Researcher: What surface of the target does this binder cover?

Modeller: A mostly helical patch on odorant binding protein 17 from Tenebrionidae, where hydrophobic side chains lie among acidic ones, along with the C-terminal tail. The binder, a 75-residue miniprotein, meets it with its first and third helices. All the structures and outcomes here are computed predictions about the interface, not measurements.

Researcher: The target sequence is MKSTWFFLLLACSLTCALDQEFVDEFLEKMQEFGAQCAEETDATSDDIAELIARKLPPSTHEGKCMIFCMQKKFNMMKENGGIDRAGAIAALKPLQKADPELHQKVLKIFVTCGMRVKPSPDPCDTATELALCGKKEAEAIGLEDALLT

The starting binder, our initial template, is SIFRVIRRIVFSLIFLQVRIKKLKKKGGKGDSAEKKELKELLKSLEKEVSSAPELSPSIKKFFKKAIKRLRKELQ

Co-folded model of the target and the binder:
């Protein structure tokens, strides 16, 4: 989700330093959370390859739970499978200063999909539907590649 | 786009980390062909990182460091 912040680049050395620290932290978290989630859900390398290809929905339950785990780690989803609206708003706040137009677009996608997606008894299914909705909404406004999941 | 490139590289690192951990759990040289394949995939990923015009020098440095760690784990 936060990968788009890395590329709001500029020439100033102070801004470059801030972007560099943000980029490093975000990339480290993505790799760390991805590895943790793969272990926690027993996702296989084939499941990960499916995610690399942006093939949604995942063909396995483990792939769906990988999405759920990643959404939790990034504060988009609660442990119980509920959508974490307050968490997502807070997580997007730094983007509001950096790129207000992008922030508005991303927030709208989250709000739209949070209203449309109905919770399922299996939170891994809820997370998958949220990812599918997010991909569709982002595609409509030219941001498909900017979303994490 | 740069986002697609970064996302692909990060998930490729996760993919390789998962396969390397599984290989190490087997504990033997019975999978020497898989070890060779994983080494070639790491080499290919490093080449992709080095040649990606979308990536800043600092992002390239981060990914090269992550690839180096995985190479050491594969040994």
């Amino acid at each position: 989700m936060k990968s788009t912040w890395f590329f709001l680049l500029l020439a100033c050395s102070l801004t470059c330093a801030l972007d560099q620290e943000f980029v490093d932290e975000f990339l480290e978290k993505m790799q760390e959370f991805g590895a943790q989630c793969a272990e926690e859900t027993d996702a296989t390398s084939d499941d990960i390859a499916e995610l690399i290809a942006r093939k949604l929905p995942p063909s396995t339950h483990e792939g769906k739970c990988m999405i759920f785990c990643m959404q939790k780690k990034f504060n988009m989803m609660k442990e119980n499978g509920g959508i974490d609206r307050a968490g997502a708003i807070a997580a997007l706040k730094p983007l509001q200063k950096a790129d207000p137009e992008l922030h508005q677009k991303v927030l709208k996608i989250f709000v739209t999909c949070g209203m449309r997606v109905k919770p399922s008894p299996d939170p891994c299914d809820t997370a998958t539907e949220l990812a599918l909705c997010g991909k569709k909404e982002a595609e409509a406004i030219g941001l498909e590649d900017a979303l994490l999941t | 786009s740069i986002f697609r490139v970064i996302r692909r590289i990060v998930f490729s690192l996760i993919f390789l980390q998962v396969r390397i951990k599984k290989l190490k759990k087997k504990g033997g040289k019975g999978d020497s062909a898989e070890k060779k394949e994983l080494k070639e995939l790491l080499k290919s990923l490093e080449k992709e990182v080095s040649s990606a015009p979308e990536l800043s020098p600092s992002i390239k440095k981060f990914f090269k460091k992550a690839i180096k760690r995985l190479r050491k784990e594969l040994q």

Each round is compared with the template, the best design so far. What does S1A+S58T+F62T do?

Modeller: It is expected to reduce affinity. Binder S1 gives up its hydrogen bond to target D145, while T58 stays against target Q20. Binder F62 lay across target L27 and E28; the smaller T62 keeps L27 and hydrogen-bonds to D24 instead. The binder also shifts, so no single replacement can be blamed.

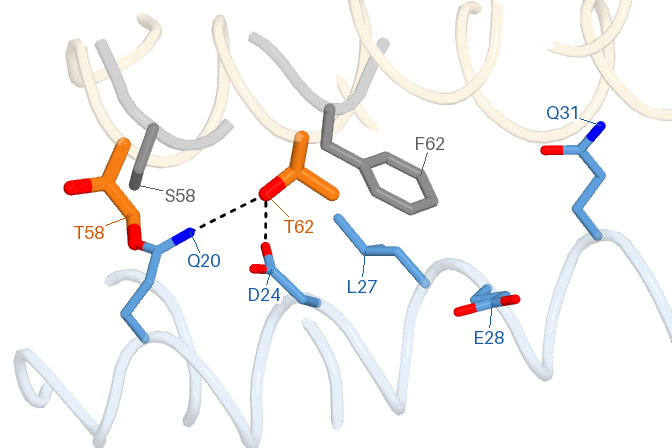
F62T and S58T near target Q20, D24, L27 and E28, with old side chains gray, new ones orange and target residues blue. Dashes in these pictures mark polar contacts in a single prediction; a bond that most other predictions lack is treated as absent in the text.

Researcher: What about F11Y+I14Q?

Modeller: The modelled interaction gets far weaker, with no reliable placement of the binder. In the first helix, F11 rested on target L51 and I52, and I14 on target Q31, G34 and I48. Both replacements bring polar groups to a largely hydrophobic patch, probably at a cost in displaced water.

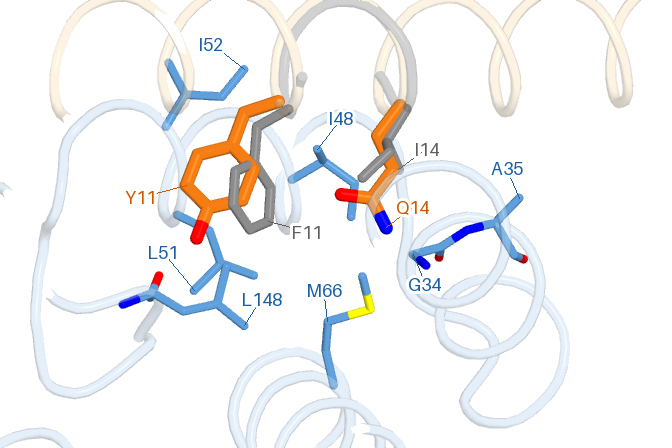
F11Y and I14Q laid onto the template's pose, near target G34, I48, L51 and I52.

Researcher: And R19A+S58L?

Modeller: That pair is expected to reduce affinity sharply, and the binder's position becomes uncertain. Binder R19 leaned on target S45, and binder S58 on target Q20. Alanine loses arginine's reach and leucine puts hydrophobic bulk beside an amide; either could matter.

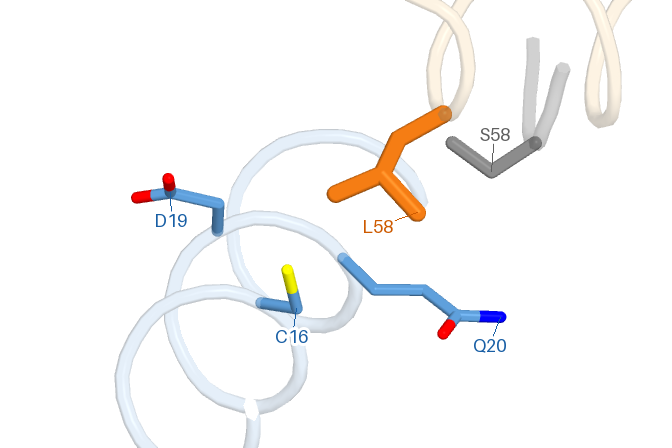
S58L near target C16, D19 and Q20.

Researcher: How does I14L+R19M+S58N fare?

Modeller: The modelled interaction is much weaker, again without a trustworthy arrangement. Leucine changes the branching where binder I14 fitted against target G34 and I48, and methionine removes the charge beside target S45. With position 58 changing too, the cause stays open.

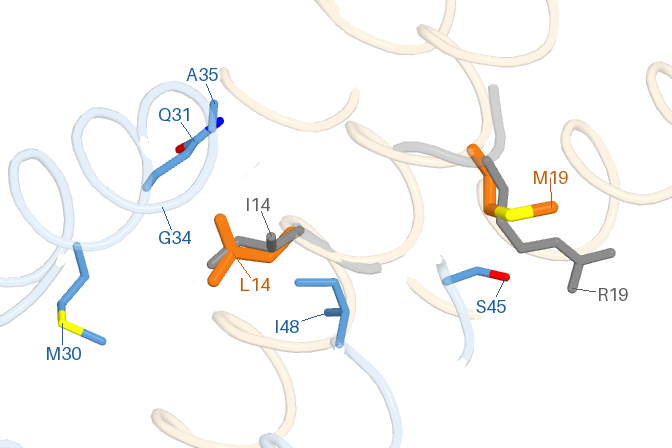
I14L and R19M near target Q31, G34, S45 and I48.

Researcher: What happens with V10L?

Modeller: It is expected to reduce affinity. Binder V10 touched target M30, and leucine reaches Q31 as well. Binder Q17 gains a hydrogen bond to target Q31, but binder F63 leaves target L27. The longer side chain may disturb how the two helices sit together on the target.

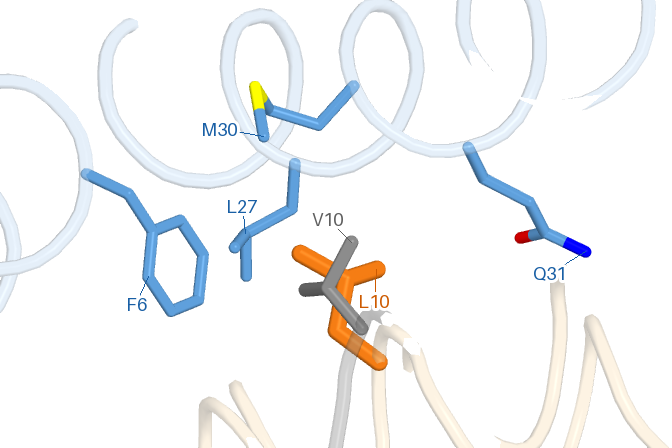
V10L near target L27, M30 and Q31.

Researcher: And Q17P?

Modeller: The modelled interaction weakens greatly, and no dependable complex emerges. Binder Q17 lay against target A35. Proline lacks the backbone NH a helix needs, so it probably distorts the main binding helix.

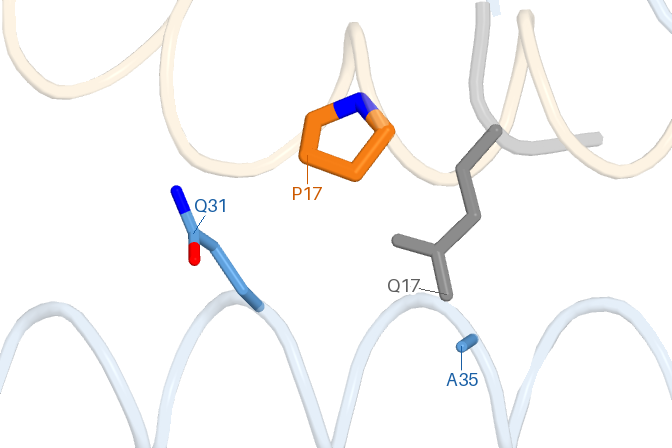
Q17P near target Q31 and A35.

Researcher: What does S58N do alone?

Modeller: Predicted affinity is about the same, so the template stays. Asparagine keeps serine's contact with target Q20 and adds a hydrogen bond, while binder R4 gains a salt bridge to target E144. This tolerance suggests that the loss with I14L+R19M+S58N involved position 14 or 19.

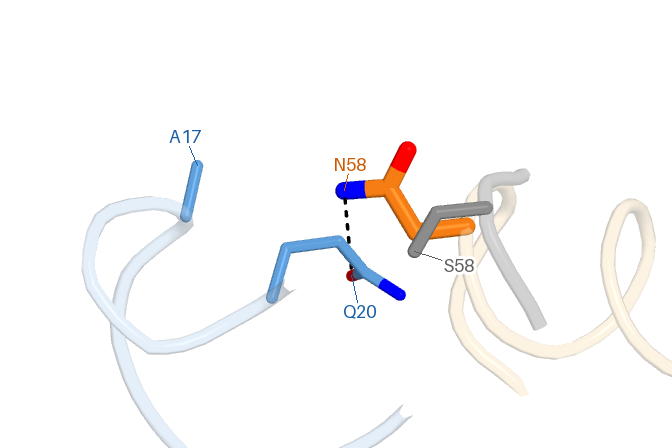
S58N near target A17 and Q20.

Researcher: What about A66G?

Modeller: The modelled interaction hardly changes, and glycine is not adopted. Binder A66 only grazed target Q31, so removing its methyl group seems to cost little. Binder S58 picks up a hydrogen bond to target Q20.

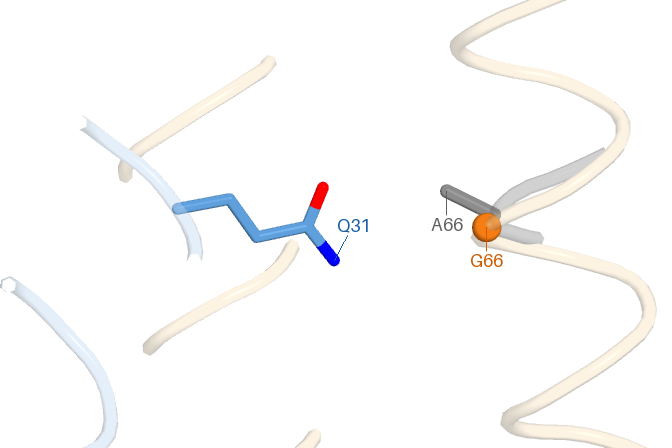
A66G near target Q31.

Researcher: How about F11L+K25R+F62H?

Modeller: This is expected to enhance affinity greatly, and it becomes the template. Binder L11 keeps target I52 but loses L51. Where binder K25 had no lasting contact, arginine forms a salt bridge with target E39. Binder H62 retains target L27 and E28 and adds D24; a polar ring plausibly suits a leucine flanked by acids. Binder Q17 and S58 also hydrogen-bond to target Q31 and Q20, respectively. The credit belongs to the set as a whole.

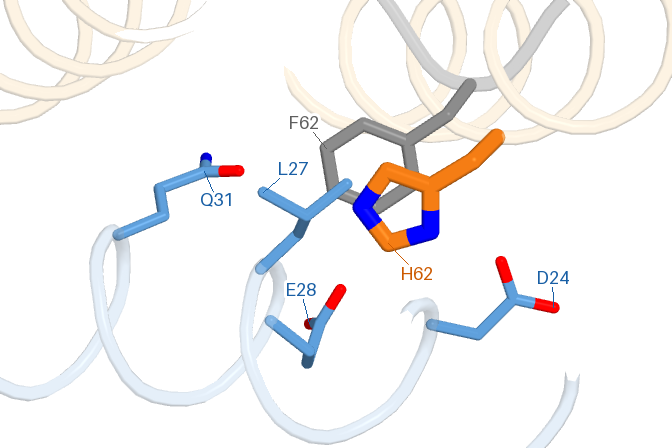
F62H near target D24, L27, E28 and Q31.

Researcher: What follows from R8K+K21L?

Modeller: A far weaker modelled interaction. Binder R8 merely brushed target I52, and lysine loses that touch. Binder K21 had a salt bridge with target E39, which leucine cannot form. That lost charge pair is the likelier cause, though it is not isolated.

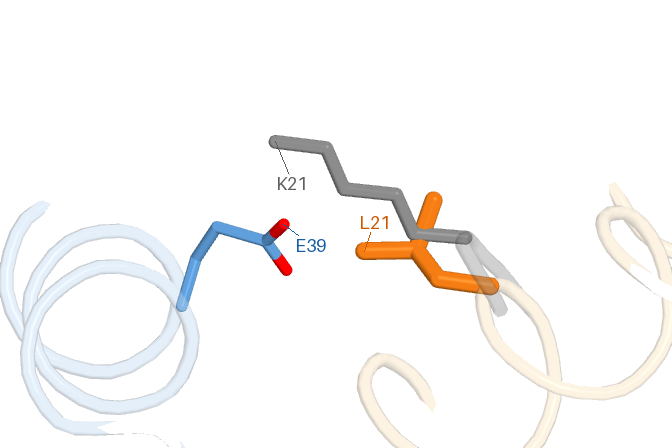
K21L near target E39.

Researcher: And R8F?

Modeller: It is expected to leave affinity essentially unchanged, so it is not kept. Phenylalanine settles against target I52 more fully than arginine did, and binder I2 and I59 reach target L14. Arginine looks dispensable here, which further implicates K21L in the previous round.

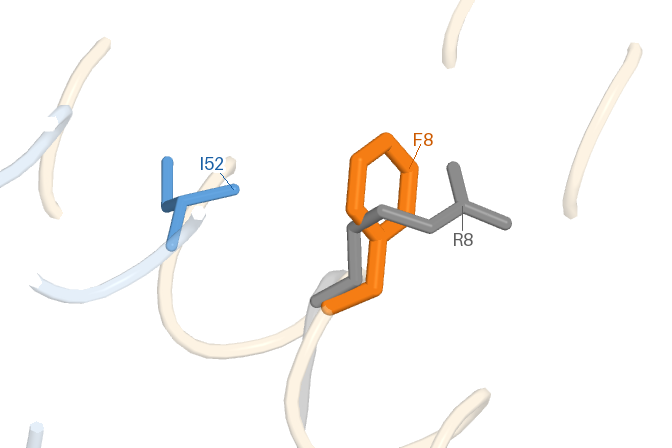
R8F near target I52.

Researcher: What does F3Y do?

Modeller: The modelled interaction stays about level, and the template stands. Binder F3 touched target L14 and A146, whereas tyrosine finds no consistent partner, and binder S58 loses its hydrogen bond to target Q20. The contacts don't explain why this costs so little.

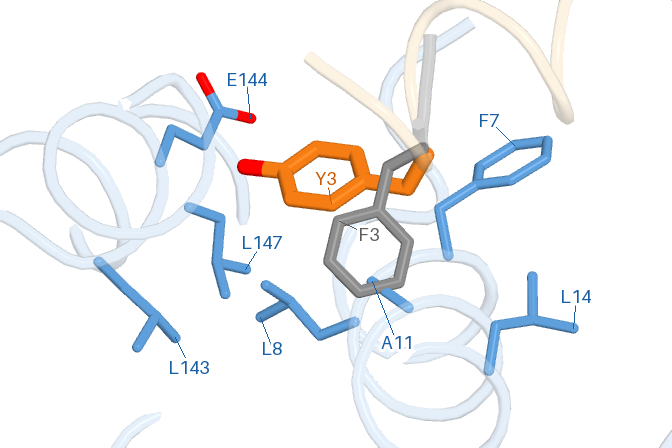
F3Y near target A11, L14, L143 and L147.

Researcher: What about F15Y?

Modeller: It is expected to enhance affinity, and it joins the template. Tyrosine keeps phenylalanine's contacts with target S45 and I48 and adds A49. Binder L11 now reaches target L51 and L148, and binder R7 hydrogen-bonds to the backbone of target L148. A ring with a polar tip may suit this border between polar and hydrophobic surface, seating the helix better.

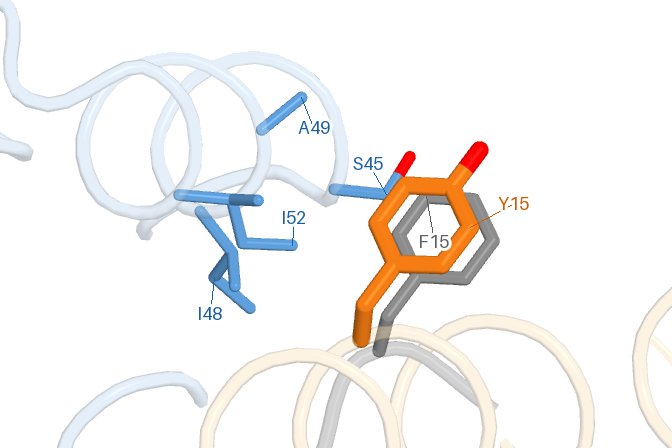
F15Y near target S45, I48, A49 and I52.

Researcher: And S12W+K65R?

Modeller: The modelled interaction gets stronger, and both replacements are carried forward. Binder S12 scarcely reached target I52, while tryptophan lays a broad ring against it. Binder R65 just skims target D24, where lysine had no regular contact. Covering I52 seems the likelier contribution, but the two are not separated.

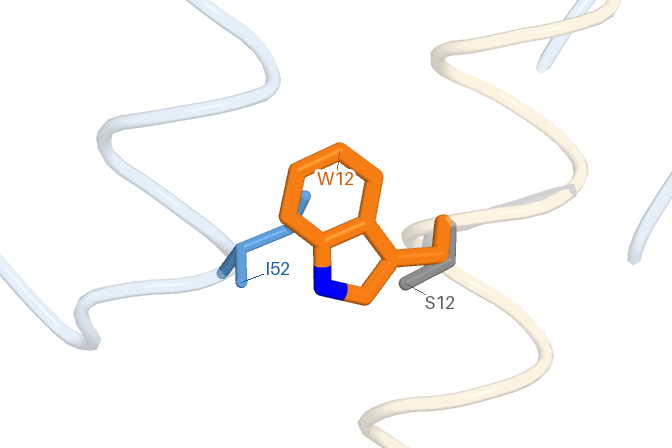
S12W near target I52.

Researcher: How does H62R fare?

Modeller: Expected affinity is much the same, so histidine stays. Arginine keeps target L27 but trades D24 and E28 for a hydrogen bond to Q31. The binder moves, its I2 and F3 gaining target V23 while contacts with target R54, D145 and A146 lapse. These changes may cancel out.

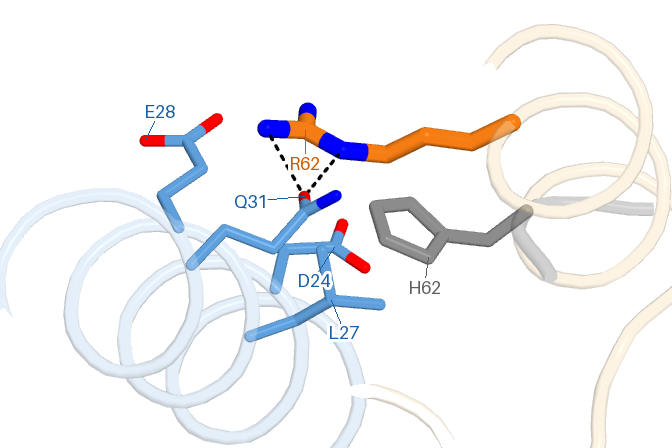
H62R near target D24, L27, E28 and Q31.

Researcher: What about R4K+L11E+Y15G?

Modeller: That combination is expected to reduce affinity severely. Binder K4 lets go of target D145, and G15 abandons target S45, I48 and I52. Binder E11 touches target A49 and I52 but loses L51 and L148. The binder shifts, pulling its V10 and W12 off the target. A carboxylate on the hydrophobic patch and a missing ring probably both hurt.

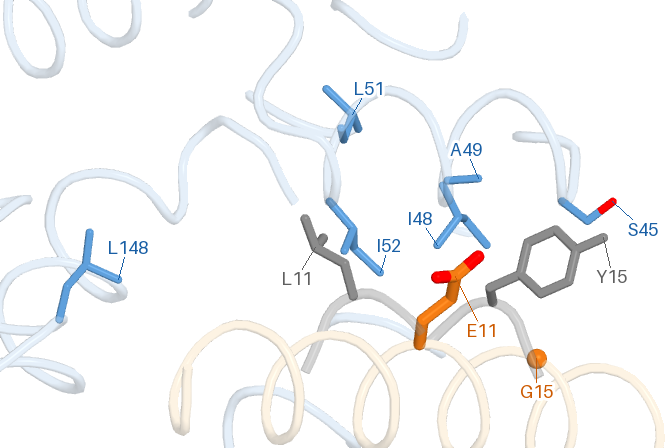
L11E and Y15G near target S45, I48, L51, I52 and L148.

Researcher: And R7L?

Modeller: The modelled interaction is about as strong as before, and the template is unchanged. Binder R7 hydrogen-bonded to the backbone of target L51, L147 and L148, but sat near the positive target R54. Leucine only grazes target F7 and M30, while binder F3 gains target L147. Relief from repulsion may offset the lost bonds.

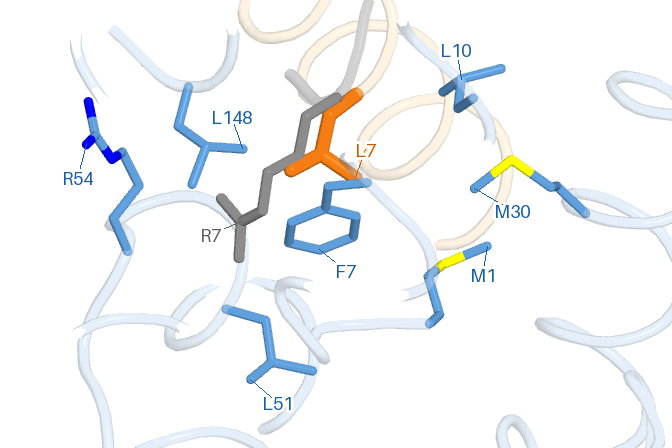
R7L near target F7, M30, L51, R54 and L148.

Researcher: Which design comes out best overall?

Modeller: The one carrying F11L+S12W+F15Y+K25R+F62H+K65R. Its interface is confidently modelled, and its predicted affinity is far above the start's. Its sequence is SIFRVIRRIVLWLIYLQVRIKKLKRKGGKGDSAEKKELKELLKSLEKEVSSAPELSPSIKKHFKRAIKRLRKELQ

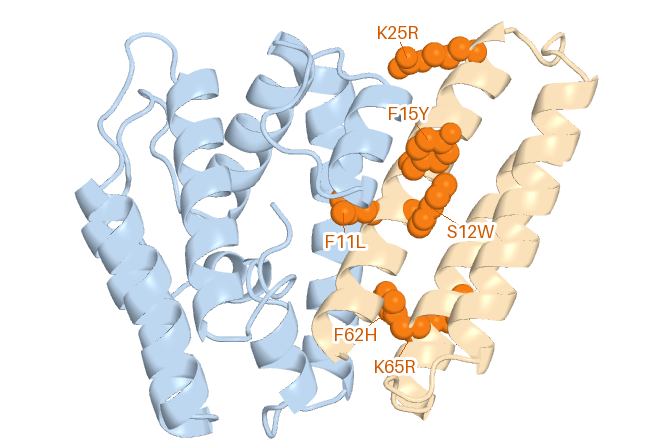
The whole final complex, with the target pale blue, the binder pale orange and side chains that differ from the start as orange spheres.

Researcher: So what does this target want from a binder?

Modeller: The predictions favor an unbroken first helix covering target I48, L51 and I52 with binder L11, W12, I14 and Y15, plus a compact V10 against target M30. They favor positive side chains at binder 21 and 25 facing target E39, and retaining Q17 by target Q31 and A35, and R19 by target S45. On the third helix, binder I59 and F63 cover target V23 and L27, histidine or arginine serves at 62, and serine or asparagine at 58. Binder positions 3, 7, 8 and 66 tolerate the replacements tried singly.

The predictions argue against proline at binder 17 and leucine at 10. They also disfavor polar or charged groups at 11 and 14, glycine at 15 and removing the charge at 19 or 21, although those warnings come from combined replacements and are less certain.